# Substitutions in a minibinder against RecX

The target is regulatory protein RecX from Actinomycetota.

Target sequence: MGEEMISGEIKKAVNSALNYLGYRSRSINETKNYLKKKGYDEKIIKEAICYLEDKEYLDDLCFTKMWIRIRKENHLLGKCRIKSELLLKGINVGLIDEELDVLYSQEEENEKALEAARKQLKKYGEIEDEKKLQRLYRFLVNKGFRSEISRKTCKIFFDF

Starting binder: MPVSEMNLEELLELYFDADDEIDESDTYSEEIEDAFDAFAEAVRNGTIDEIREKAQAAVDVRAR

The two are predicted to dock like this:
């Protein structure tokens, strides 16, 4: 009797998670937190996650690869920012470092910083070059480009 | 949820969301950029109280 009620709750949790996954790929941790907010018990959540992994609806490796590619290509973010985002989503740090090393070379990161800077500079109006330089550097650091890359990129556009 | 009740994880989510929203805007506002830069600096180097203070300021400026 108790096992049949638990099995029914697991099915409800799985269906709820599948709806959540329908909008975009999610990390295992994101899906756990979603089910917690829906009010499912920890045992039910664990079983639902196990099922979803077995059926390949949840895959943190695939999620990590997709996230790195989207944030790099569509949002022009540096490695530091992408790593921070993935950590917040509950991805294992070893997995993050390994996939960033494979998918985001330093040469490519330099190119993305340059592209991001070019795009951002178009937004600045009639302000002093010194102020533009300060804003651009802060912008690049905020986008997750380490200080060496951020300075190098700024030096392309400004003499200092 | 009020910024004063947010934990660090929630504040970081707010920061990432705000950055994306500003980046997607086709307008430039020095006031919004200044508030967001202060928020970003607090996230990097501040205490949780400093992060909350700057997060609230950034939210207030964007609310207009």

All structures and outcomes here are computed predictions, with no binding measured.

## Tyrosine in place of Asp20

Can an aromatic ring replace this acid in the binder's first helix? Predicted affinity is far lower, so the starting binder remains the working design. Asp20 forms salt bridges with target Arg71 and Arg81, whereas tyrosine rests against target His75. That contact apparently cannot repay the lost charge pairing.

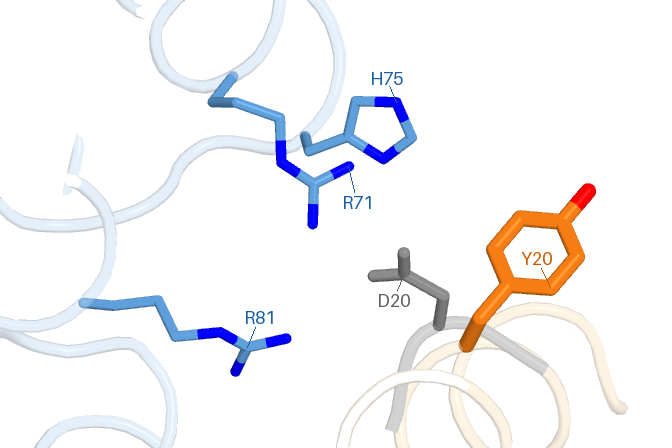
Tyrosine (orange) in place of binder Asp20 (gray), with target Arg71, His75 and Arg81 in blue. These views use one predicted model apiece and draw its polar contacts as dashes; the text follows the consensus of the predictions, so the two can differ.

## Phenylalanine in place of Leu12

What does a larger hydrophobic side chain do here? The design underperforms badly in silico. Leu12, in the binder's first helix, lies against target Leu88. The rigid ring may fit poorly, but the variant cannot be placed reliably on the target, leaving the cause uncertain.

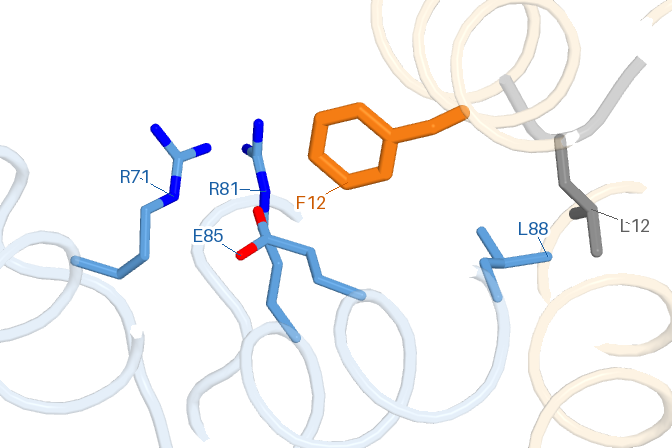
Phenylalanine in place of binder Leu12, with target Arg71, Arg81, Glu85 and Leu88.

## Glutamine in place of Glu13, phenylalanine in place of Tyr15

What if the first helix sheds a charge and a hydroxyl? Predicted affinity is higher, and this becomes the working design. Glutamine keeps the contact with target Leu88, while position 15 loses a faint touch on target Asn142. Binder Phe16 gains a backbone hydrogen bond with target Arg81. A neutral amide may suit the nonpolar leucine better, though neither substitution can be credited separately.

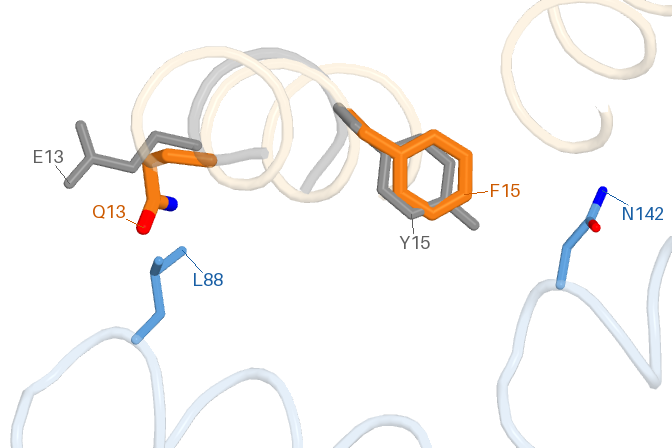
Glutamine in place of binder Glu13 and phenylalanine in place of Tyr15, with target Leu88 and Asn142.

## Asparagine in place of Asp19

Can an amide stand in for this first-helix acid? Predicted affinity drops sharply. Binder Asp19 pairs with target Arg81 and Lys143, and with asparagine no dependable binding arrangement emerges. Because the two side chains are nearly the same shape, the missing negative charge is the likely cause.

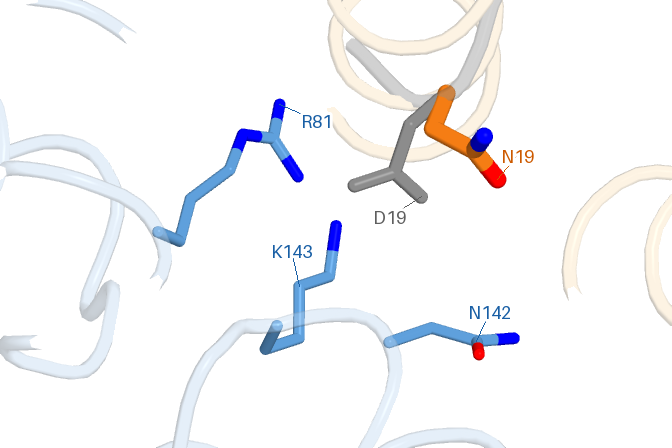
Asparagine in place of binder Asp19, overlaid on the earlier design's pose, with target Arg81, Asn142 and Lys143.

## Arginine in place of Ile22, glutamate in place of Arg44

What follows from adding a positive charge to the first helix and reversing one in the second? The design falls far behind in silico. Position 22 only grazes the target before and after. Binder Arg44 lies against target Val141 and hydrogen-bonds to Asn142, while glutamate merely brushes Val141. The binder also shifts, losing contacts with target Leu88 and Arg135. Either substitution could be responsible.

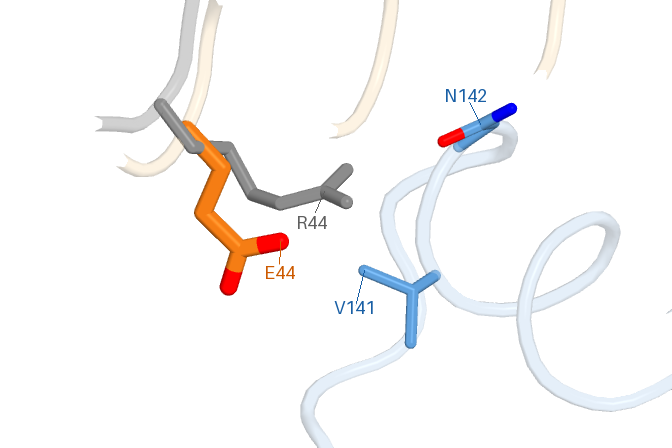
Glutamate in place of binder Arg44, with target Val141 and Asn142.

## Tryptophan in place of Tyr28

How does a broader ring fare in the binder's loop? It outperforms tyrosine in silico and joins the working design. Both rings nestle against target Lys123, Tyr124 and Arg135, although tryptophan gives up the hydrogen bond to Arg135. Binder Glu33 gains a hydrogen bond to target Gln120 and a salt bridge with Arg135, while binder Glu30 loses its bridge to target Lys131. The benefit may come from these rearrangements, or from the indole better covering the long target side chains.

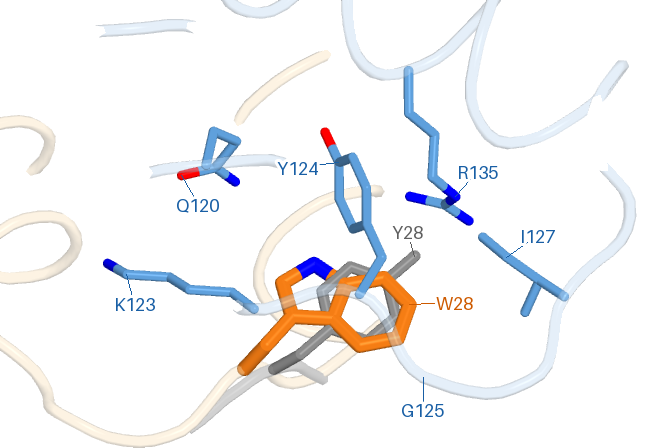
Tryptophan in place of binder Tyr28, with target residues including Gln120, Lys123, Tyr124 and Arg135.

## Alanine in place of Glu9, glycine in place of Asp26

What happens when two acids are cut back? Predicted affinity is much lower. In the first helix, alanine scarcely reaches target Leu88, which binder Glu9 leans on. Loop position 26 has no lasting target contact either way. Elsewhere, binder Asp19 loses packing against target Arg81 and Lys143, and binder Asp23 loses its backbone hydrogen bond with target Lys123, suggesting an indirect effect.

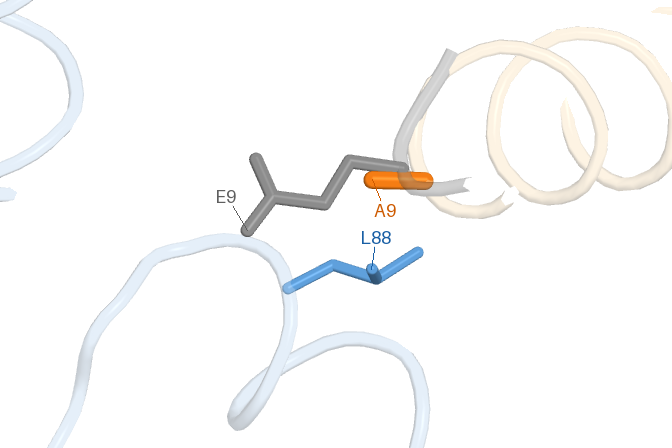
Alanine in place of binder Glu9, with target Leu88.

## Glycine in place of Asp26, isoleucine in place of Glu30

How does that glycine combine with a hydrophobic residue in the second helix? This pair underperforms by a wide margin in silico. Gly26 stays clear of the target, and isoleucine still meets target Arg135 but cannot form glutamate's salt bridge. The binder moves, losing packing at its own Gln13 and Asp19. Both the missing bridge and a looser loop could contribute.

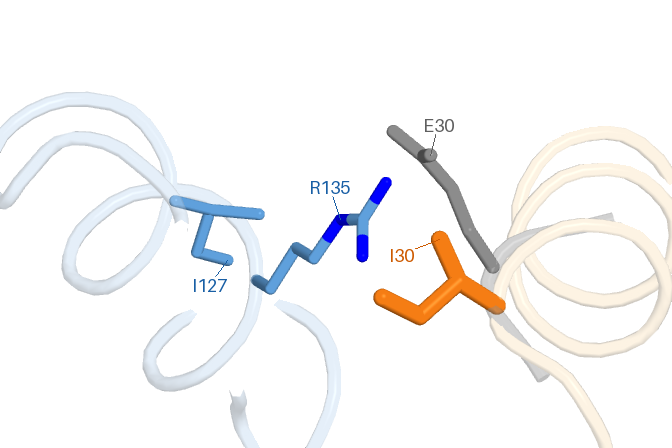
Isoleucine in place of binder Glu30, with target Ile127 and Arg135.

## Leucine in place of Phe36

Does this second-helix position need a ring? Predicted affinity is about the same, and the working design keeps phenylalanine. Leucine gives up the ring's contact with target Asn142, and binder Asp19 loses packing against target Arg81 and Lys143. Those contacts seem to matter little here.

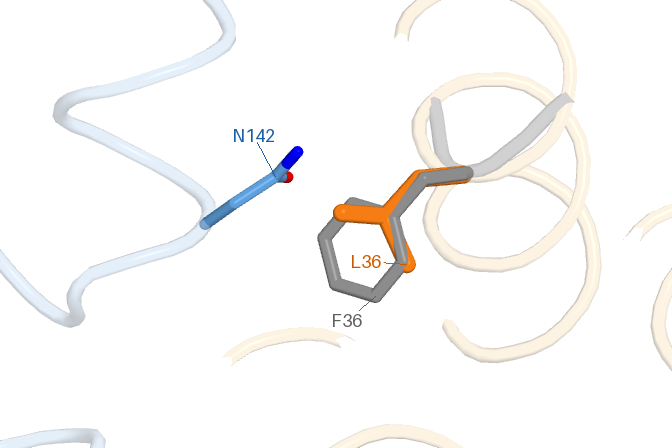
Leucine in place of binder Phe36, with target Asn142.

## Leucine in place of Ile48, glycine in place of Ala55

What do substitutions in the binder's third helix bring? Together they lower predicted affinity. Neither position holds a target contact before or after, so the interface offers no explanation. Glycine tends to destabilize helices and leucine could alter internal packing, but both ideas are conjecture.

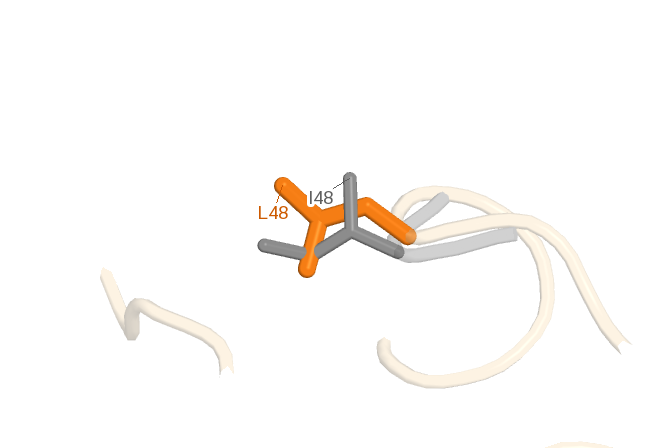
Leucine in place of binder Ile48, with no target residue near enough to draw.

## Tyrosine in place of Ser25

How does the loop take an additional aromatic residue? The design underperforms in silico. Serine and tyrosine both make a backbone hydrogen bond with target Lys123, so the contacts leave the decline unexplained. A small side chain may simply suit the loop's shape.

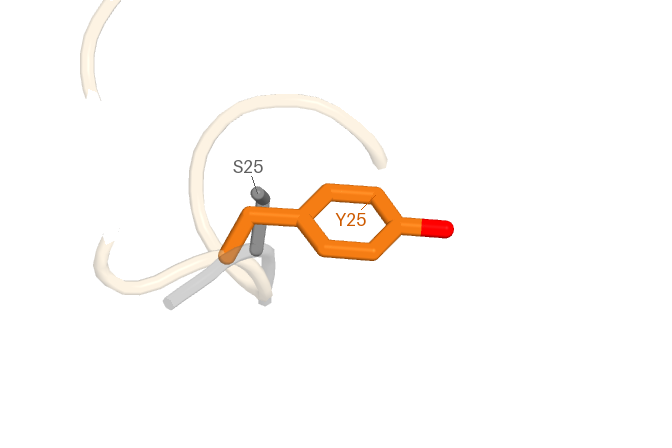
Tyrosine in place of binder Ser25, with no target residue within drawing range.

## Alanine in place of Glu9

What does this alanine do by itself? Predicted affinity is essentially unchanged, and Glu9 stays in the working design. Contact with target Leu88 dwindles at no evident cost, so alanine alone does not account for the large loss seen when it accompanies Gly26.

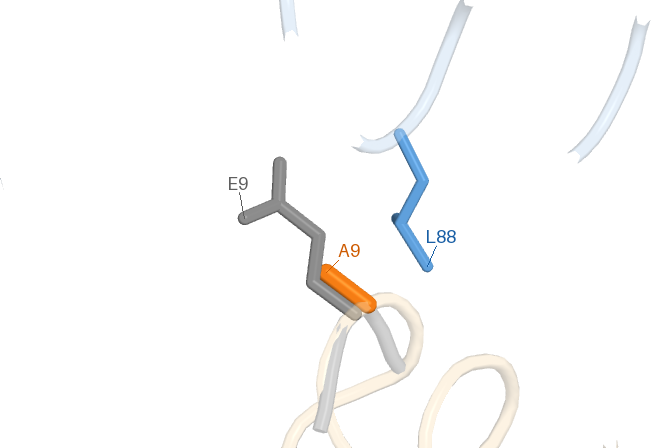
Alanine in place of binder Glu9, shown with target Leu88.

## Glycine in place of Asp26

And what does the loop glycine do alone? Predicted affinity is lower, though less severely than in either pairing. Neither residue engages the target steadily, yet binder Asp23 and Ser25 lose their backbone hydrogen bonds with target Lys123, and Asp23 loses its salt bridge to target Lys143. Binder Glu30 regains its bridge to target Lys131, evidently without making up the difference. Glycine's flexibility may unsettle the loop that positions its neighbours.

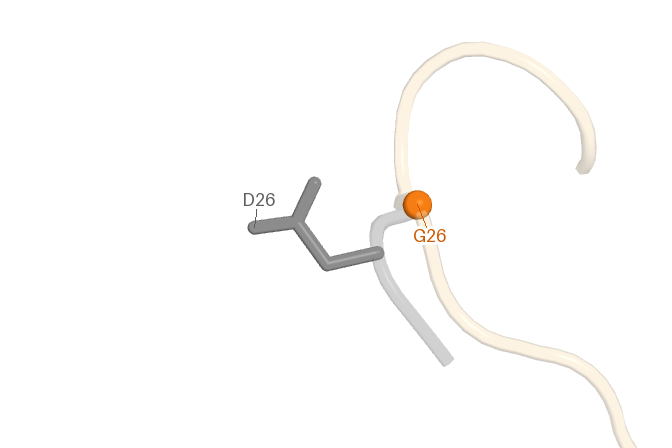
Glycine in place of binder Asp26, with no target residue close enough to show.

## Glutamine in place of Arg64

Does the charge on the binder's C-terminal side chain matter? The two designs perform about equally in silico, so arginine stays. Neither side chain has a persistent target contact, which fits the lack of effect.

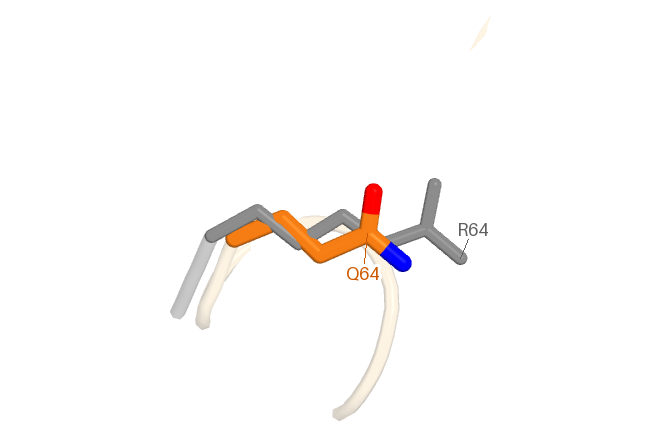
Glutamine in place of binder Arg64, with no target residue near enough to appear.

## Isoleucine in place of Glu9, tyrosine in place of Phe36

What if the first helix gains a branched hydrophobic residue and the second a hydroxyl? Predicted affinity falls. Isoleucine preserves the contact with target Leu88, but tyrosine loses the one with target Asn142, and binder Asp19 loses packing. The Leu36 design tolerates the same losses, so they do not readily explain this outcome, and neither substitution can be singled out.

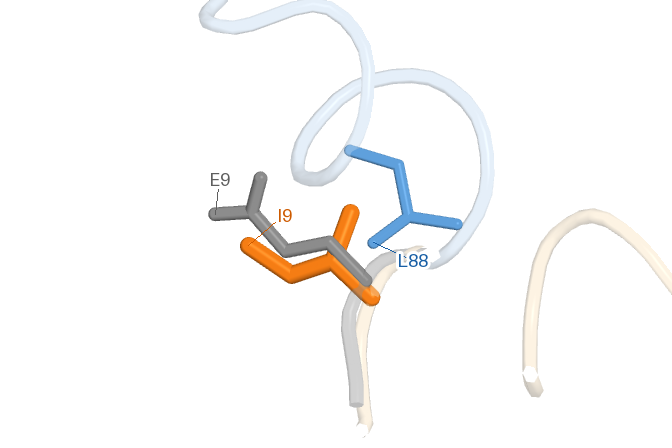
Isoleucine in place of binder Glu9, with target Leu88.

## Methionine in place of Leu12, leucine in place of Phe16

Are the first helix's hydrophobic residues interchangeable with others? This design underperforms heavily in silico. Methionine still meets target Leu88. Binder Phe16, however, spans target Arg81, Ser84, Glu85 and Leu88, whereas leucine reaches only Glu85. Binder Gln13, Asp19 and Phe36 also lose packing, although Ile22 gains a backbone hydrogen bond with target Lys123. Losing the ring is a plausible cause, but methionine may share the blame.

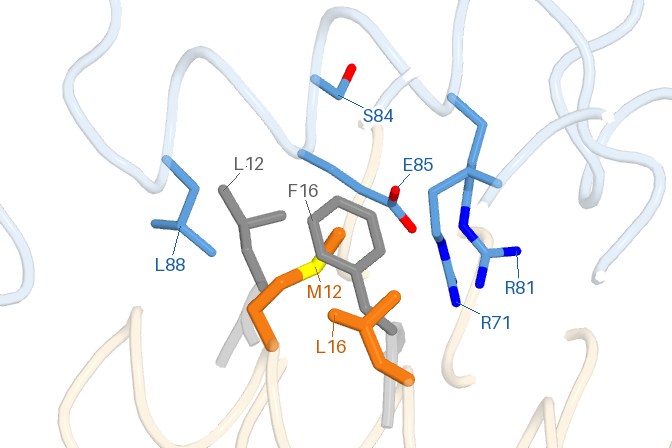
Methionine in place of binder Leu12 and leucine in place of Phe16, with target Arg71, Arg81, Ser84, Glu85 and Leu88.

## What the predictions favor against RecX

The best design carries glutamine in place of Glu13, phenylalanine in place of Tyr15 and tryptophan in place of Tyr28. It far outperforms the starting binder in silico, with a confidently modelled interface.

Final sequence: MPVSEMNLEELLQLFFDADDEIDESDTWSEEIEDAFDAFAEAVRNGTIDEIREKAQAAVDVRAR

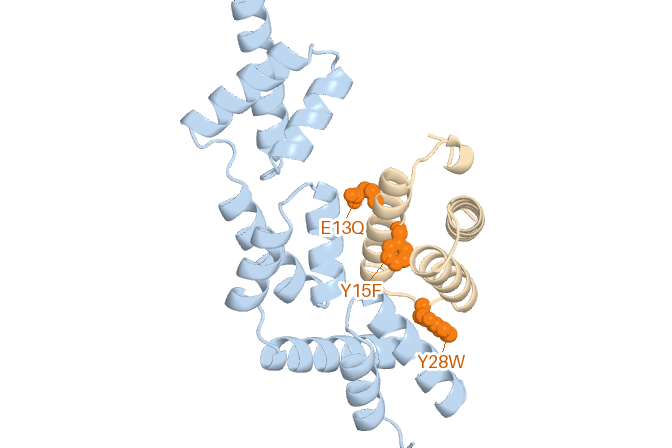
The whole final complex, with the target pale blue, the binder pale orange and the substituted side chains as orange spheres.

The predictions favor acids facing this basic surface. Binder Asp19, Asp20 and Asp23 pair with the target cluster of Arg71, Arg81, Lys119 and Lys143. In the second helix, binder Glu30, Glu33 and Asp34 surround target Arg135, and binder Asp37 pairs with target Arg138. Binder Arg44 adds a hydrogen bond to target Asn142.

They also favor well-fitted packing: binder Leu12, Gln13 and the broad ring of Phe16 around target Leu88, and binder Trp28 against target Lys123, Tyr124 and Arg135. Binder positions 9, 36 and 64 each tolerate the single substitution tried.

The predictions argue against removing the binder's charge at 19 or 20, introducing rings at 12 or 25, or placing glycine at 26. Shrinking Phe16, reversing Arg44's charge and altering the third helix also look risky, though that evidence comes only from paired substitutions.